Q: One aromatic residue stands out at this site, a tyrosine on a target helix, flanked by a lysine and a leucine. The target is a DUF1090 domain-containing protein from Pseudomonas, and the binder is a 71-residue minibinder. What are the starting sequences?
Target: MGGYANAQQGDTCEEQRAAIMNKIEHASAEGNTHKQSGLETALSYVNRYCSDRVSDKHEDRISRAESEVELRSNQLDAAIETDSPVLIKKYHAKLELALRKLEIAHGSTGQ
Starting binder: SLRRALRAAREILEEALEEVDSDIARRVMGLSPDGPPEEVLEVVKGNPEAERIARAYIRFLERLKRQAAAA

A model of the two together, with the target as the first chain:
Amino acid sequence: MGGYANAQQGDTCEEQRAAIMNKIEHASAEGNTHKQSGLETALSYVNRYCSDRVSDKHEDRISRAESEVELRSNQLDAAIETDSPVLIKKYHAKLELALRKLEIAHGSTGQ
Amino acid sequence: SLRRALRAAREILEEALEEVDSDIARRVMGLSPDGPPEEVLEVVKGNPEAERIARAYIRFLERLKRQAAAA
């Protein structure tokens, strides 16, 4: 009895594609060509829909990451001005994390 | 933006003062963040480290405003 992945509310397009591809794999293993064909058609619709929406969602992720980098940079600058070693260490780490999130957001366009 | 940078600067001032003296930090938190920054100098008067922090905050605010004016 195969498990199945439930699409969750708020799933990204990559998550939706992965869920359908998993179902195609199970249908193929069962030899159910009608189910496989229907799932491949559904994947085609998700790919088209998500192509139209990926740029908006991608831009949102980049925008949020850029806003976080701005916040952490302002906080670190203020900490440096006050010469607080504790706060400098704290906000340097938060800025590094924000920069990694921005890098990830740029890379989420994938291939 | 300048407004977000000013807000971040105020948060750091309060956090830095908390490291020095909780009563001073509480009194500064009771001031309007939009009020004149010189009010902070009155609260910190008599504590040299808090005075240093408050003067650094005021210098930073002036720098942010100069940078925004030059943009």

A: That tyrosine is Y91 of the target. The binder's helix 1 runs past it: I12 and E15 both pack on Y91, and E15 also hydrogen-bonds to it, pairs with the target's K90 and touches L87. Further along the helix, E19 reaches S84, V86 and L87. At the other end, R4 forms a salt bridge with E70, and S1 hydrogen-bonds to E70 through its backbone. Helix 4 covers the neighboring stretch, where A56, R59, F60 and R63 meet the target's D77, A78, E81 and T82. All of this is modelled: the structures and the binding effects discussed here are computed, and none has been measured.

Q: Start with E15→D on helix 1. E15 packs on L87 and Y91, hydrogen-bonds to Y91 and forms a salt bridge with K90. What does a shorter acid do?

A: It is predicted to be highly damaging, so E15 stays. The prediction no longer settles on a confident placement for the binder, which leaves no new contacts to read. Aspartate keeps the negative charge but is shorter, so it may not reach K90 and Y91 as well.

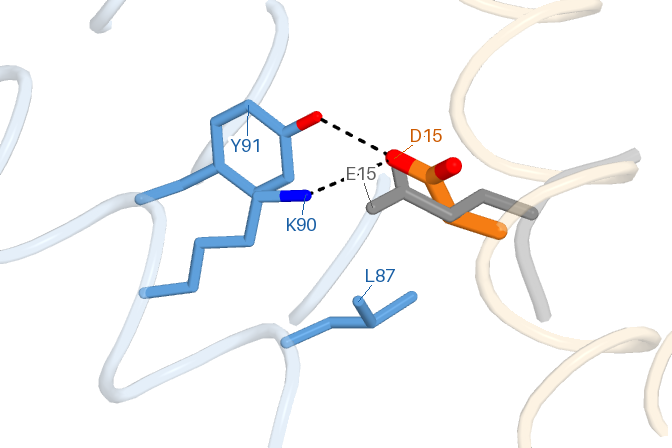
Close-up of E15→D, with the old side chain in gray, the new one in orange and the target's L87, K90 and Y91 in blue. Dashes in these pictures mark polar contacts in a single prediction; the text counts only contacts that most of the models share.

Q: Next is E19→Q, one turn further along helix 1. E19 hydrogen-bonds to the target's S84 and packs on V86 and L87.

A: The mutant comes out ahead in the prediction, and Q19 joins the working design. The hydrogen bond to S84 disappears, while the packing on V86 and L87 remains. A neutral side chain may simply sit more comfortably than a charged one beside two greasy residues.

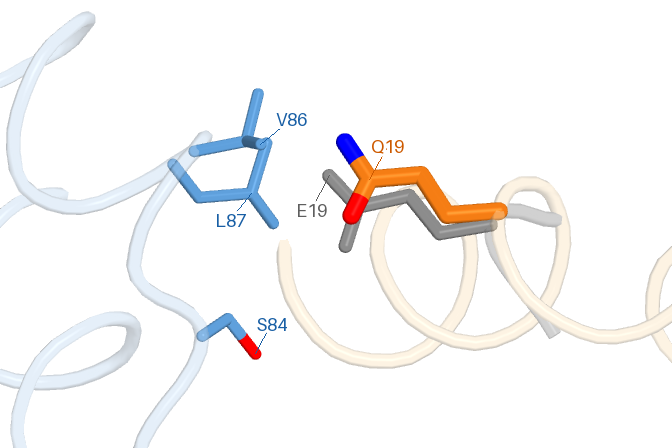
Close-up of E19→Q beside the target's S84, V86 and L87.

Q: Now four replacements together: A5→S + E15→F + Q19→L + Y57→T. A5 only grazes N74, E15 has its contacts with L87, K90 and Y91, Q19 packs on V86 and L87, and Y57 on helix 4 has no steady contact.

A: Predicted affinity decreases sharply, and the working design is unchanged. No reliable pose emerges, so the blame can't be divided among the four. One plausible factor is that phenylalanine has no charge to offer K90.

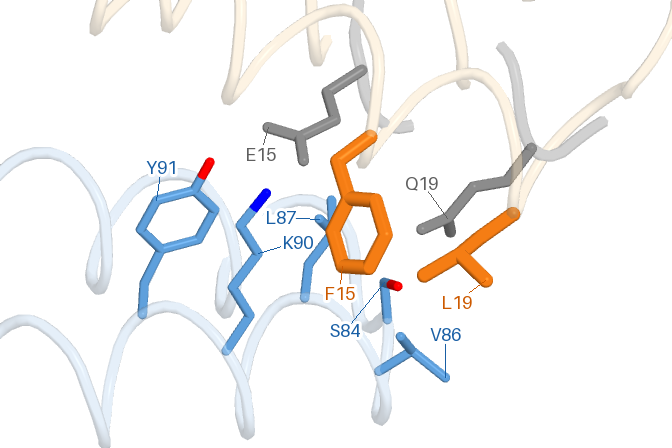
Close-up of E15→F and Q19→L with the target's S84, V86, L87, K90 and Y91.

Q: Another group: A9→M + I12→Q + E15→R + R52→W. A9 has a slight contact with A78, I12 packs on Q75, A78, A79 and Y91, E15 is as before, and R52 on helix 4 hydrogen-bonds to the backbone of T82.

A: This mutant is far inferior by the score and is set aside. Its placement is too uncertain to interpret, and the replacements can't be separated. Arginine at 15 would put a positive charge near the positive K90, which may contribute.

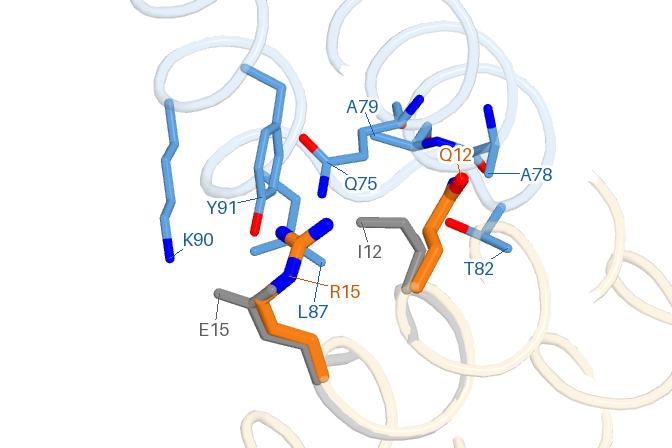
Close-up of I12→Q and E15→R, laid onto the earlier design's pose, with the target's Q75, A78, A79, T82, L87, K90 and Y91.

Q: What about the E70 end, with S1→D + R4→L + A9→N + I53→K? S1's backbone and R4's side chain both engage E70, A9 lightly meets A78, and I53 on helix 4 lightly meets T82.

A: The combination is expected to hurt badly, so all four original residues stay. Again the model finds no pose it trusts. Leucine can't form a salt bridge with E70, which could be part of the loss, though the group hides each residue's share.

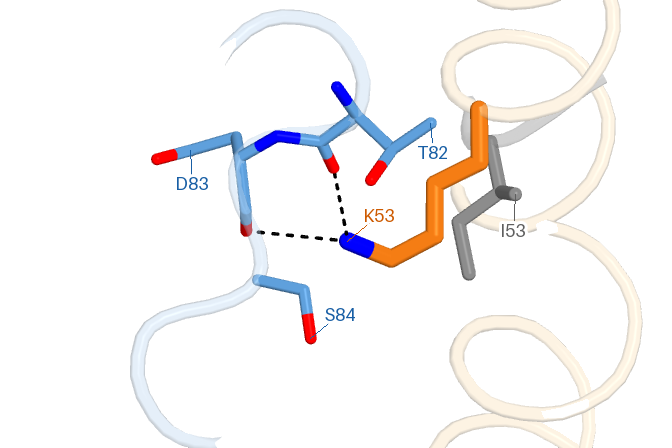
Close-up of I53→K near the target's T82, D83 and S84.

Q: Consider A9→S + I12→G + E15→Q + Y57→R. A9 brushes A78, I12 covers Q75, A78, A79 and Y91, E15 holds K90 and Y91 and packs on L87, and Y57 has no steady partner.

A: It falls far behind the working design in the prediction and is not kept. With no dependable pose, there are no new contacts to compare. Glycine has no side chain to replace isoleucine's greasy bulk, a likely handicap, but not one this group isolates.

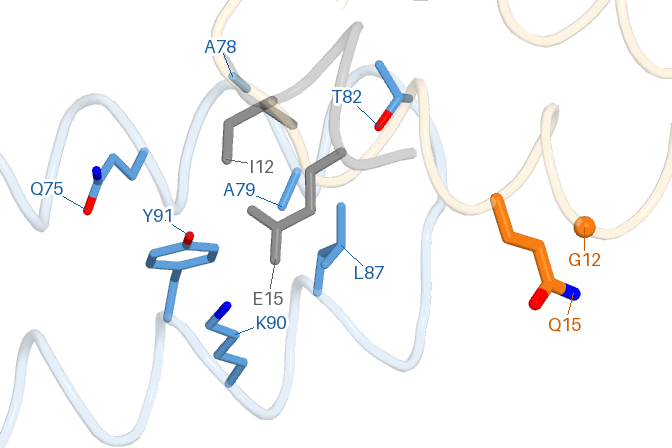
Close-up of I12→G and E15→Q, laid onto the earlier design's pose, with the target's Q75, A78, A79, T82, L87, K90 and Y91.

Q: Take A5→K alone. A5 is near the start of helix 1 and has only a marginal contact with N74.

A: Alone, this replacement is predicted to be damaging, and A5 remains. K5 does pack on N74, but S1's backbone hydrogen bond to E70 is lost. That loss may outweigh the added packing.

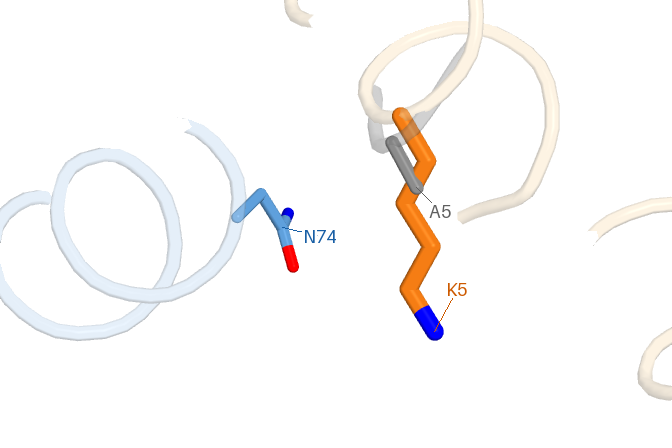
Close-up of A5→K beside the target's N74.

Q: On helix 4, F60→I. F60 packs on D77, A78 and E81.

A: The change is predicted to be tolerated, with a score about level with the working design, which keeps F60. I60 still packs on A78 and E81 but no longer on D77. Both side chains are greasy and fairly large, which may explain why so little changes.

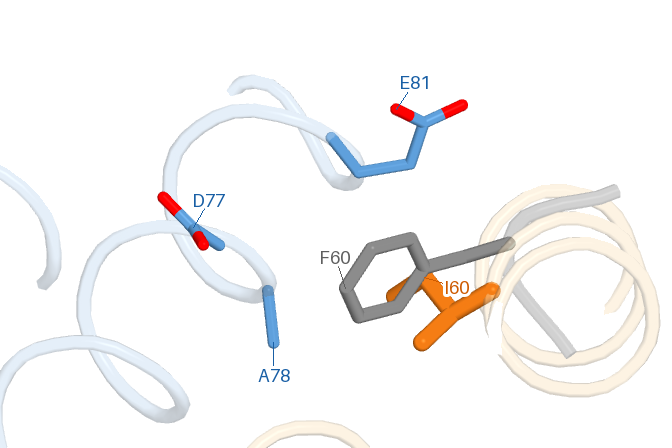
Close-up of F60→I with the target's D77, A78 and E81.

Q: The same position again, now F60→Y, starting from the same contacts with D77, A78 and E81.

A: This one is predicted to be advantageous, and Y60 enters the working design. The ring still packs on all three residues. Tyrosine adds a polar hydroxyl to phenylalanine's ring, which may suit a spot bordered by two acids.

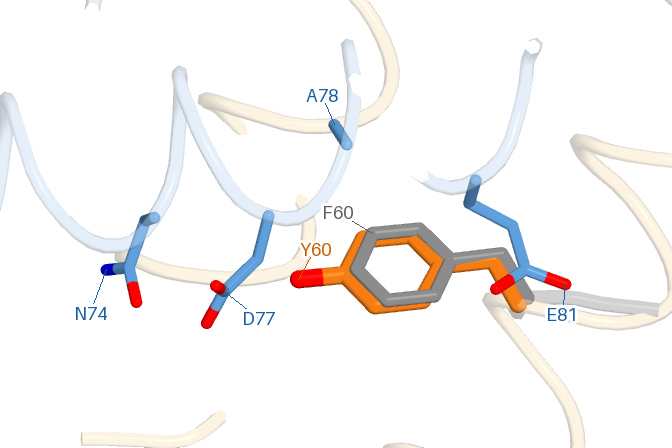
Close-up of F60→Y with the target's N74, D77, A78 and E81.

Q: With Y60 in place, how does A5→K fare on a second attempt? A5 still has only its faint contact with N74.

A: It is far inferior by the score, a heavier penalty than before Y60 arrived, and A5 stays. This time no confident pose is found. The contacts don't explain why the penalty grows.

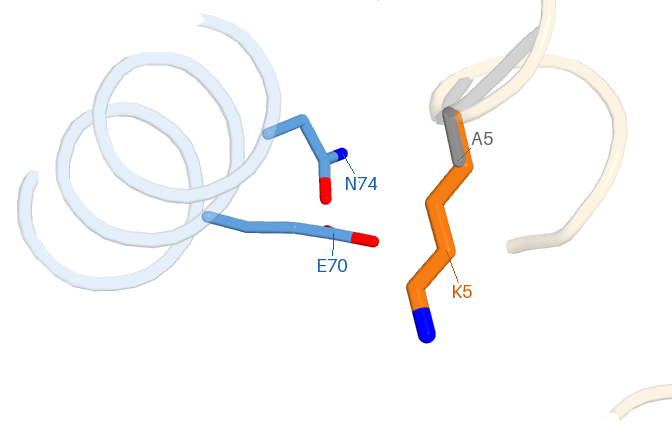
Close-up of A5→K, laid onto the earlier design's pose, with the target's E70 and N74.

Q: Now E11→A on helix 1. In the working design, E11 hydrogen-bonds to the target's Q75.

A: Predicted affinity decreases, and E11 is retained. A11 has no steady contact with the target. Alanine's small, nonpolar side chain can't replace the hydrogen bond to Q75, which is the likeliest reason.

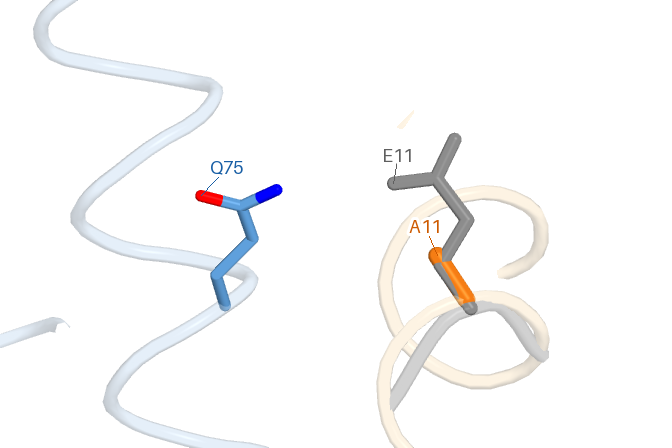
Close-up of E11→A at the target's Q75.

Q: Back to the tyrosine, with E15→Y. E15 still pairs with K90, hydrogen-bonds to Y91 and packs on L87 and Y91. Does an aromatic side chain do the job?

A: The mutant lands far behind in the prediction, so the glutamate stays. The pose is again unreliable. Tyrosine brings a ring and a hydroxyl but no negative charge for K90, and that may be what the site misses.

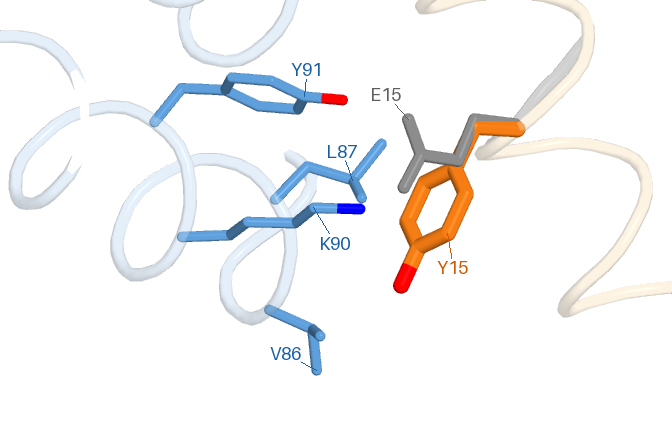
Close-up of E15→Y, laid onto the earlier design's pose, with the target's V86, L87, K90 and Y91.

Q: Another four: I12→Q + A16→L + Q19→G + R63→A. I12 packs on Q75, A78, A79 and Y91, A16 lightly touches S84 and L87, Q19 packs on V86 and L87, and R63 on helix 4 forms a salt bridge with E81.

A: Together they are expected to hurt severely, and none is carried forward. The binder has no trustworthy placement. Glutamine is more polar than isoleucine, a poor match for the alanines near position 12, but the other three changes may matter as much.

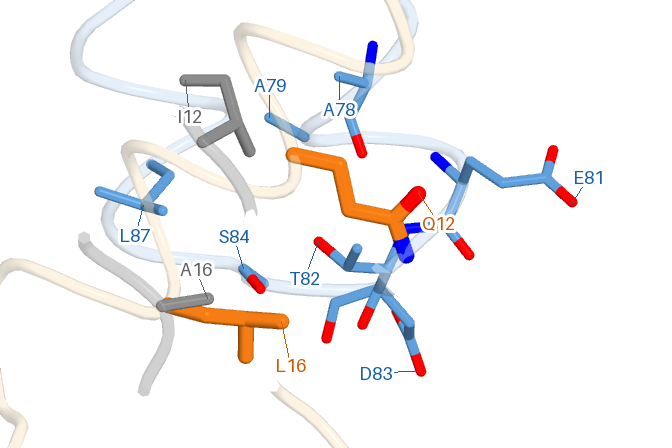
Close-up of I12→Q and A16→L, laid onto the earlier design's pose, with the target's A78, A79, E81, T82, D83, S84 and L87.

Q: Next, A5→K + M29→K + Y60→H + R63→S. A5 barely reaches N74, M29 on helix 2 has no steady target contact, Y60 packs on D77, A78 and E81, and R63 pairs with E81.

A: The mutant is superior by the score, and all four replacements enter the working design. K5 now packs on N74, and H60 keeps A78 and E81 but not D77. K29 and S63 have no steady target contact, Q19 no longer packs on V86, and A56 no longer packs on T82. On balance the contacts don't explain the gain, and no single replacement can claim it.

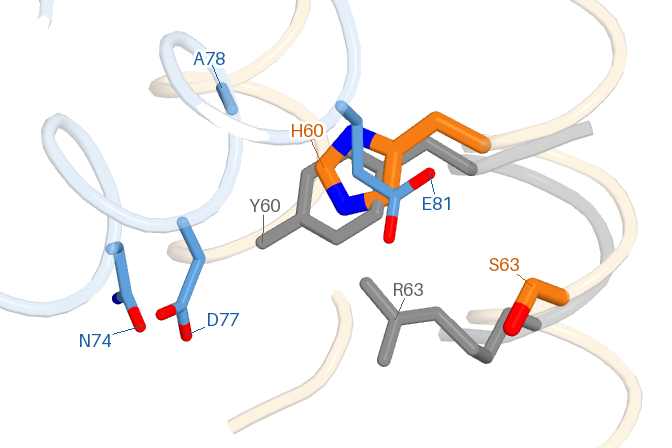
Close-up of Y60→H and R63→S with the target's N74, D77, A78 and E81.

Q: From there, A9→Q + I12→Y + Q19→Y + I53→Y. A9 just meets A78, I12 packs on Q75, A78, A79 and Y91, Q19 on L87, and I53 on T82.

A: Despite many new contacts, predicted affinity drops steeply, and the mutant is rejected. Q9 packs on N74 and Q75 and hydrogen-bonds to Q75's backbone. Y12 adds L87 and a hydrogen bond to A79's backbone, Y19 packs on V86 and L87, and Y53 on T82 and L87. The binder shifts, however: S1 and R4 both let go of E70, while K5 pairs with it instead. Three bulky rings may be too much for the original fit, although the contacts alone don't account for so large a drop.

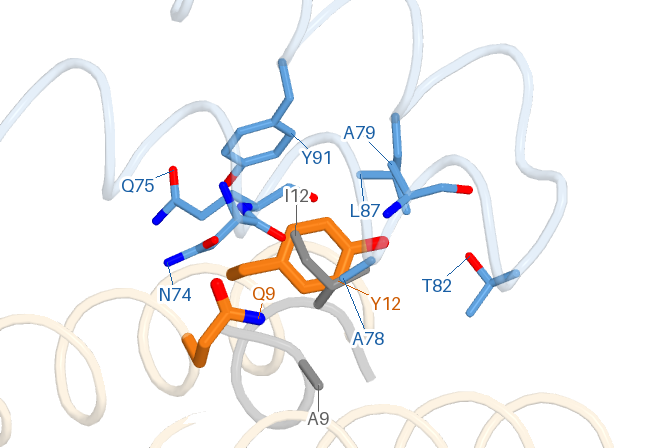
Close-up of I12→Y and A9→Q with the target's N74, Q75, A78, A79, T82, L87 and Y91.

Q: Then A8→E on helix 1. A8 packs on N74 and Q75.

A: This is predicted to be strongly damaging, and A8 stays. E8 packs on L71 and N74 and gains a hydrogen bond to N74, but S1 loses its bond to E70 and E11 loses its bond to Q75. A larger, charged side chain may disturb a place where a small one fits.

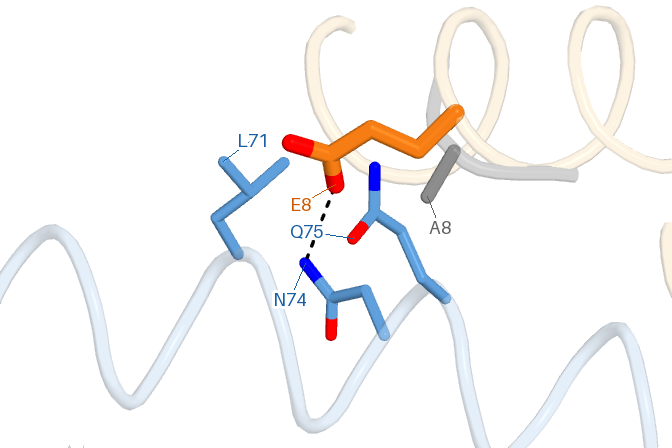
Close-up of A8→E with the target's L71, N74 and Q75.

Q: Four more on helix 1: R4→H + A9→V + E11→R + I12→P. R4 pairs with E70, A9 slightly touches A78, E11 hydrogen-bonds to Q75, and I12 packs on Q75, A78, A79 and Y91.

A: The group comes out far behind, and the working design stands. No pose is confident enough to read. Proline fits poorly in the middle of a helix, so it is a reasonable suspect, but only one of four.

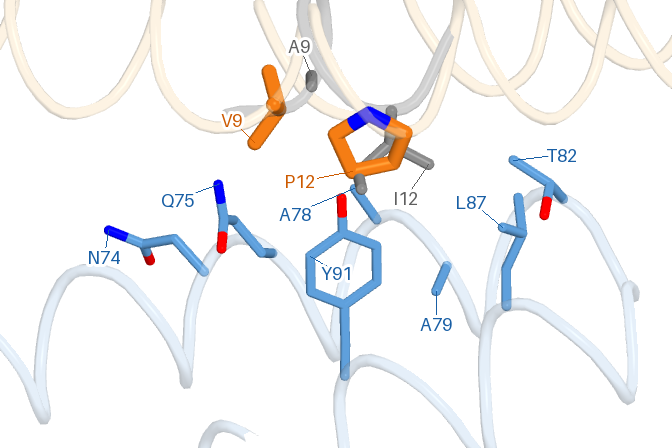
Close-up of I12→P and A9→V with the target's N74, Q75, A78, A79, T82, L87 and Y91.

Q: And I53→Q on helix 4, where I53 packs on T82?

A: It is predicted to be tolerated, scoring about the same, so I53 is kept. Q53 still packs on T82, and R4 gains packing on E70. The two side chains are similar in size, which may be enough at this spot.

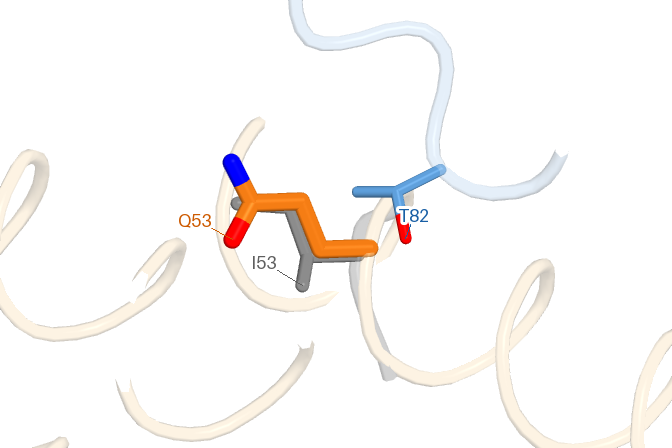
Close-up of I53→Q beside the target's T82.

Q: Which design is best overall?

A: The working design that carries E19→Q, A5→K, M29→K, F60→H and R63→S relative to the start. It is predicted to be far better than the starting binder, with a confident modelled interface.
Final binder: SLRRKLRAAREILEEALEQVDSDIARRVKGLSPDGPPEEVLEVVKGNPEAERIARAYIRHLESLKRQAAAA

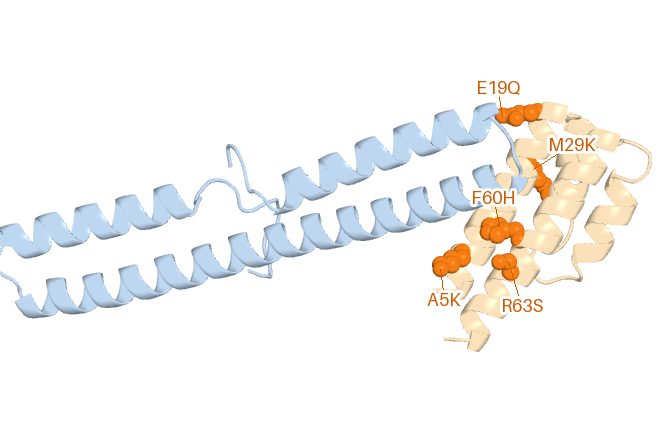
The whole final complex, with the target in pale blue, the binder in pale orange and the side chains that differ from the start as orange spheres.

Q: So what does this target want from a binder?

A: The predictions favor a glutamate at position 15, facing K90 and Y91. Aspartate and tyrosine each fail there alone, and phenylalanine, arginine and glutamine fail within groups, so length and negative charge both seem to matter. Position 12 appears to want isoleucine's greasy bulk against A78, A79 and Y91; glutamine, glycine, tyrosine and proline all do badly, but always alongside other changes. Position 8 favors a small residue, and position 11 an acid that can hydrogen-bond to Q75.

At position 19, neutral glutamine is favored over glutamate beside L87. At the E70 end, keeping R4's positive charge and S1's backbone bond looks prudent, though neither residue is tested alone. The same caution applies to R52 and its bond to T82.

Helix 4 is more forgiving. Position 60 accepts phenylalanine or isoleucine and does better with tyrosine; histidine appears in the best design, but only as part of a group. Position 53 takes isoleucine or glutamine. R63's salt bridge with E81 seems dispensable in the final context, since the best design lacks it. Lysine at 5 depends on its surroundings: it hurts alone, yet belongs to the group that improves the design.

What to avoid is shortening or neutralizing E15, putting a charged side chain at position 8, and counting contacts as proof of a better binder.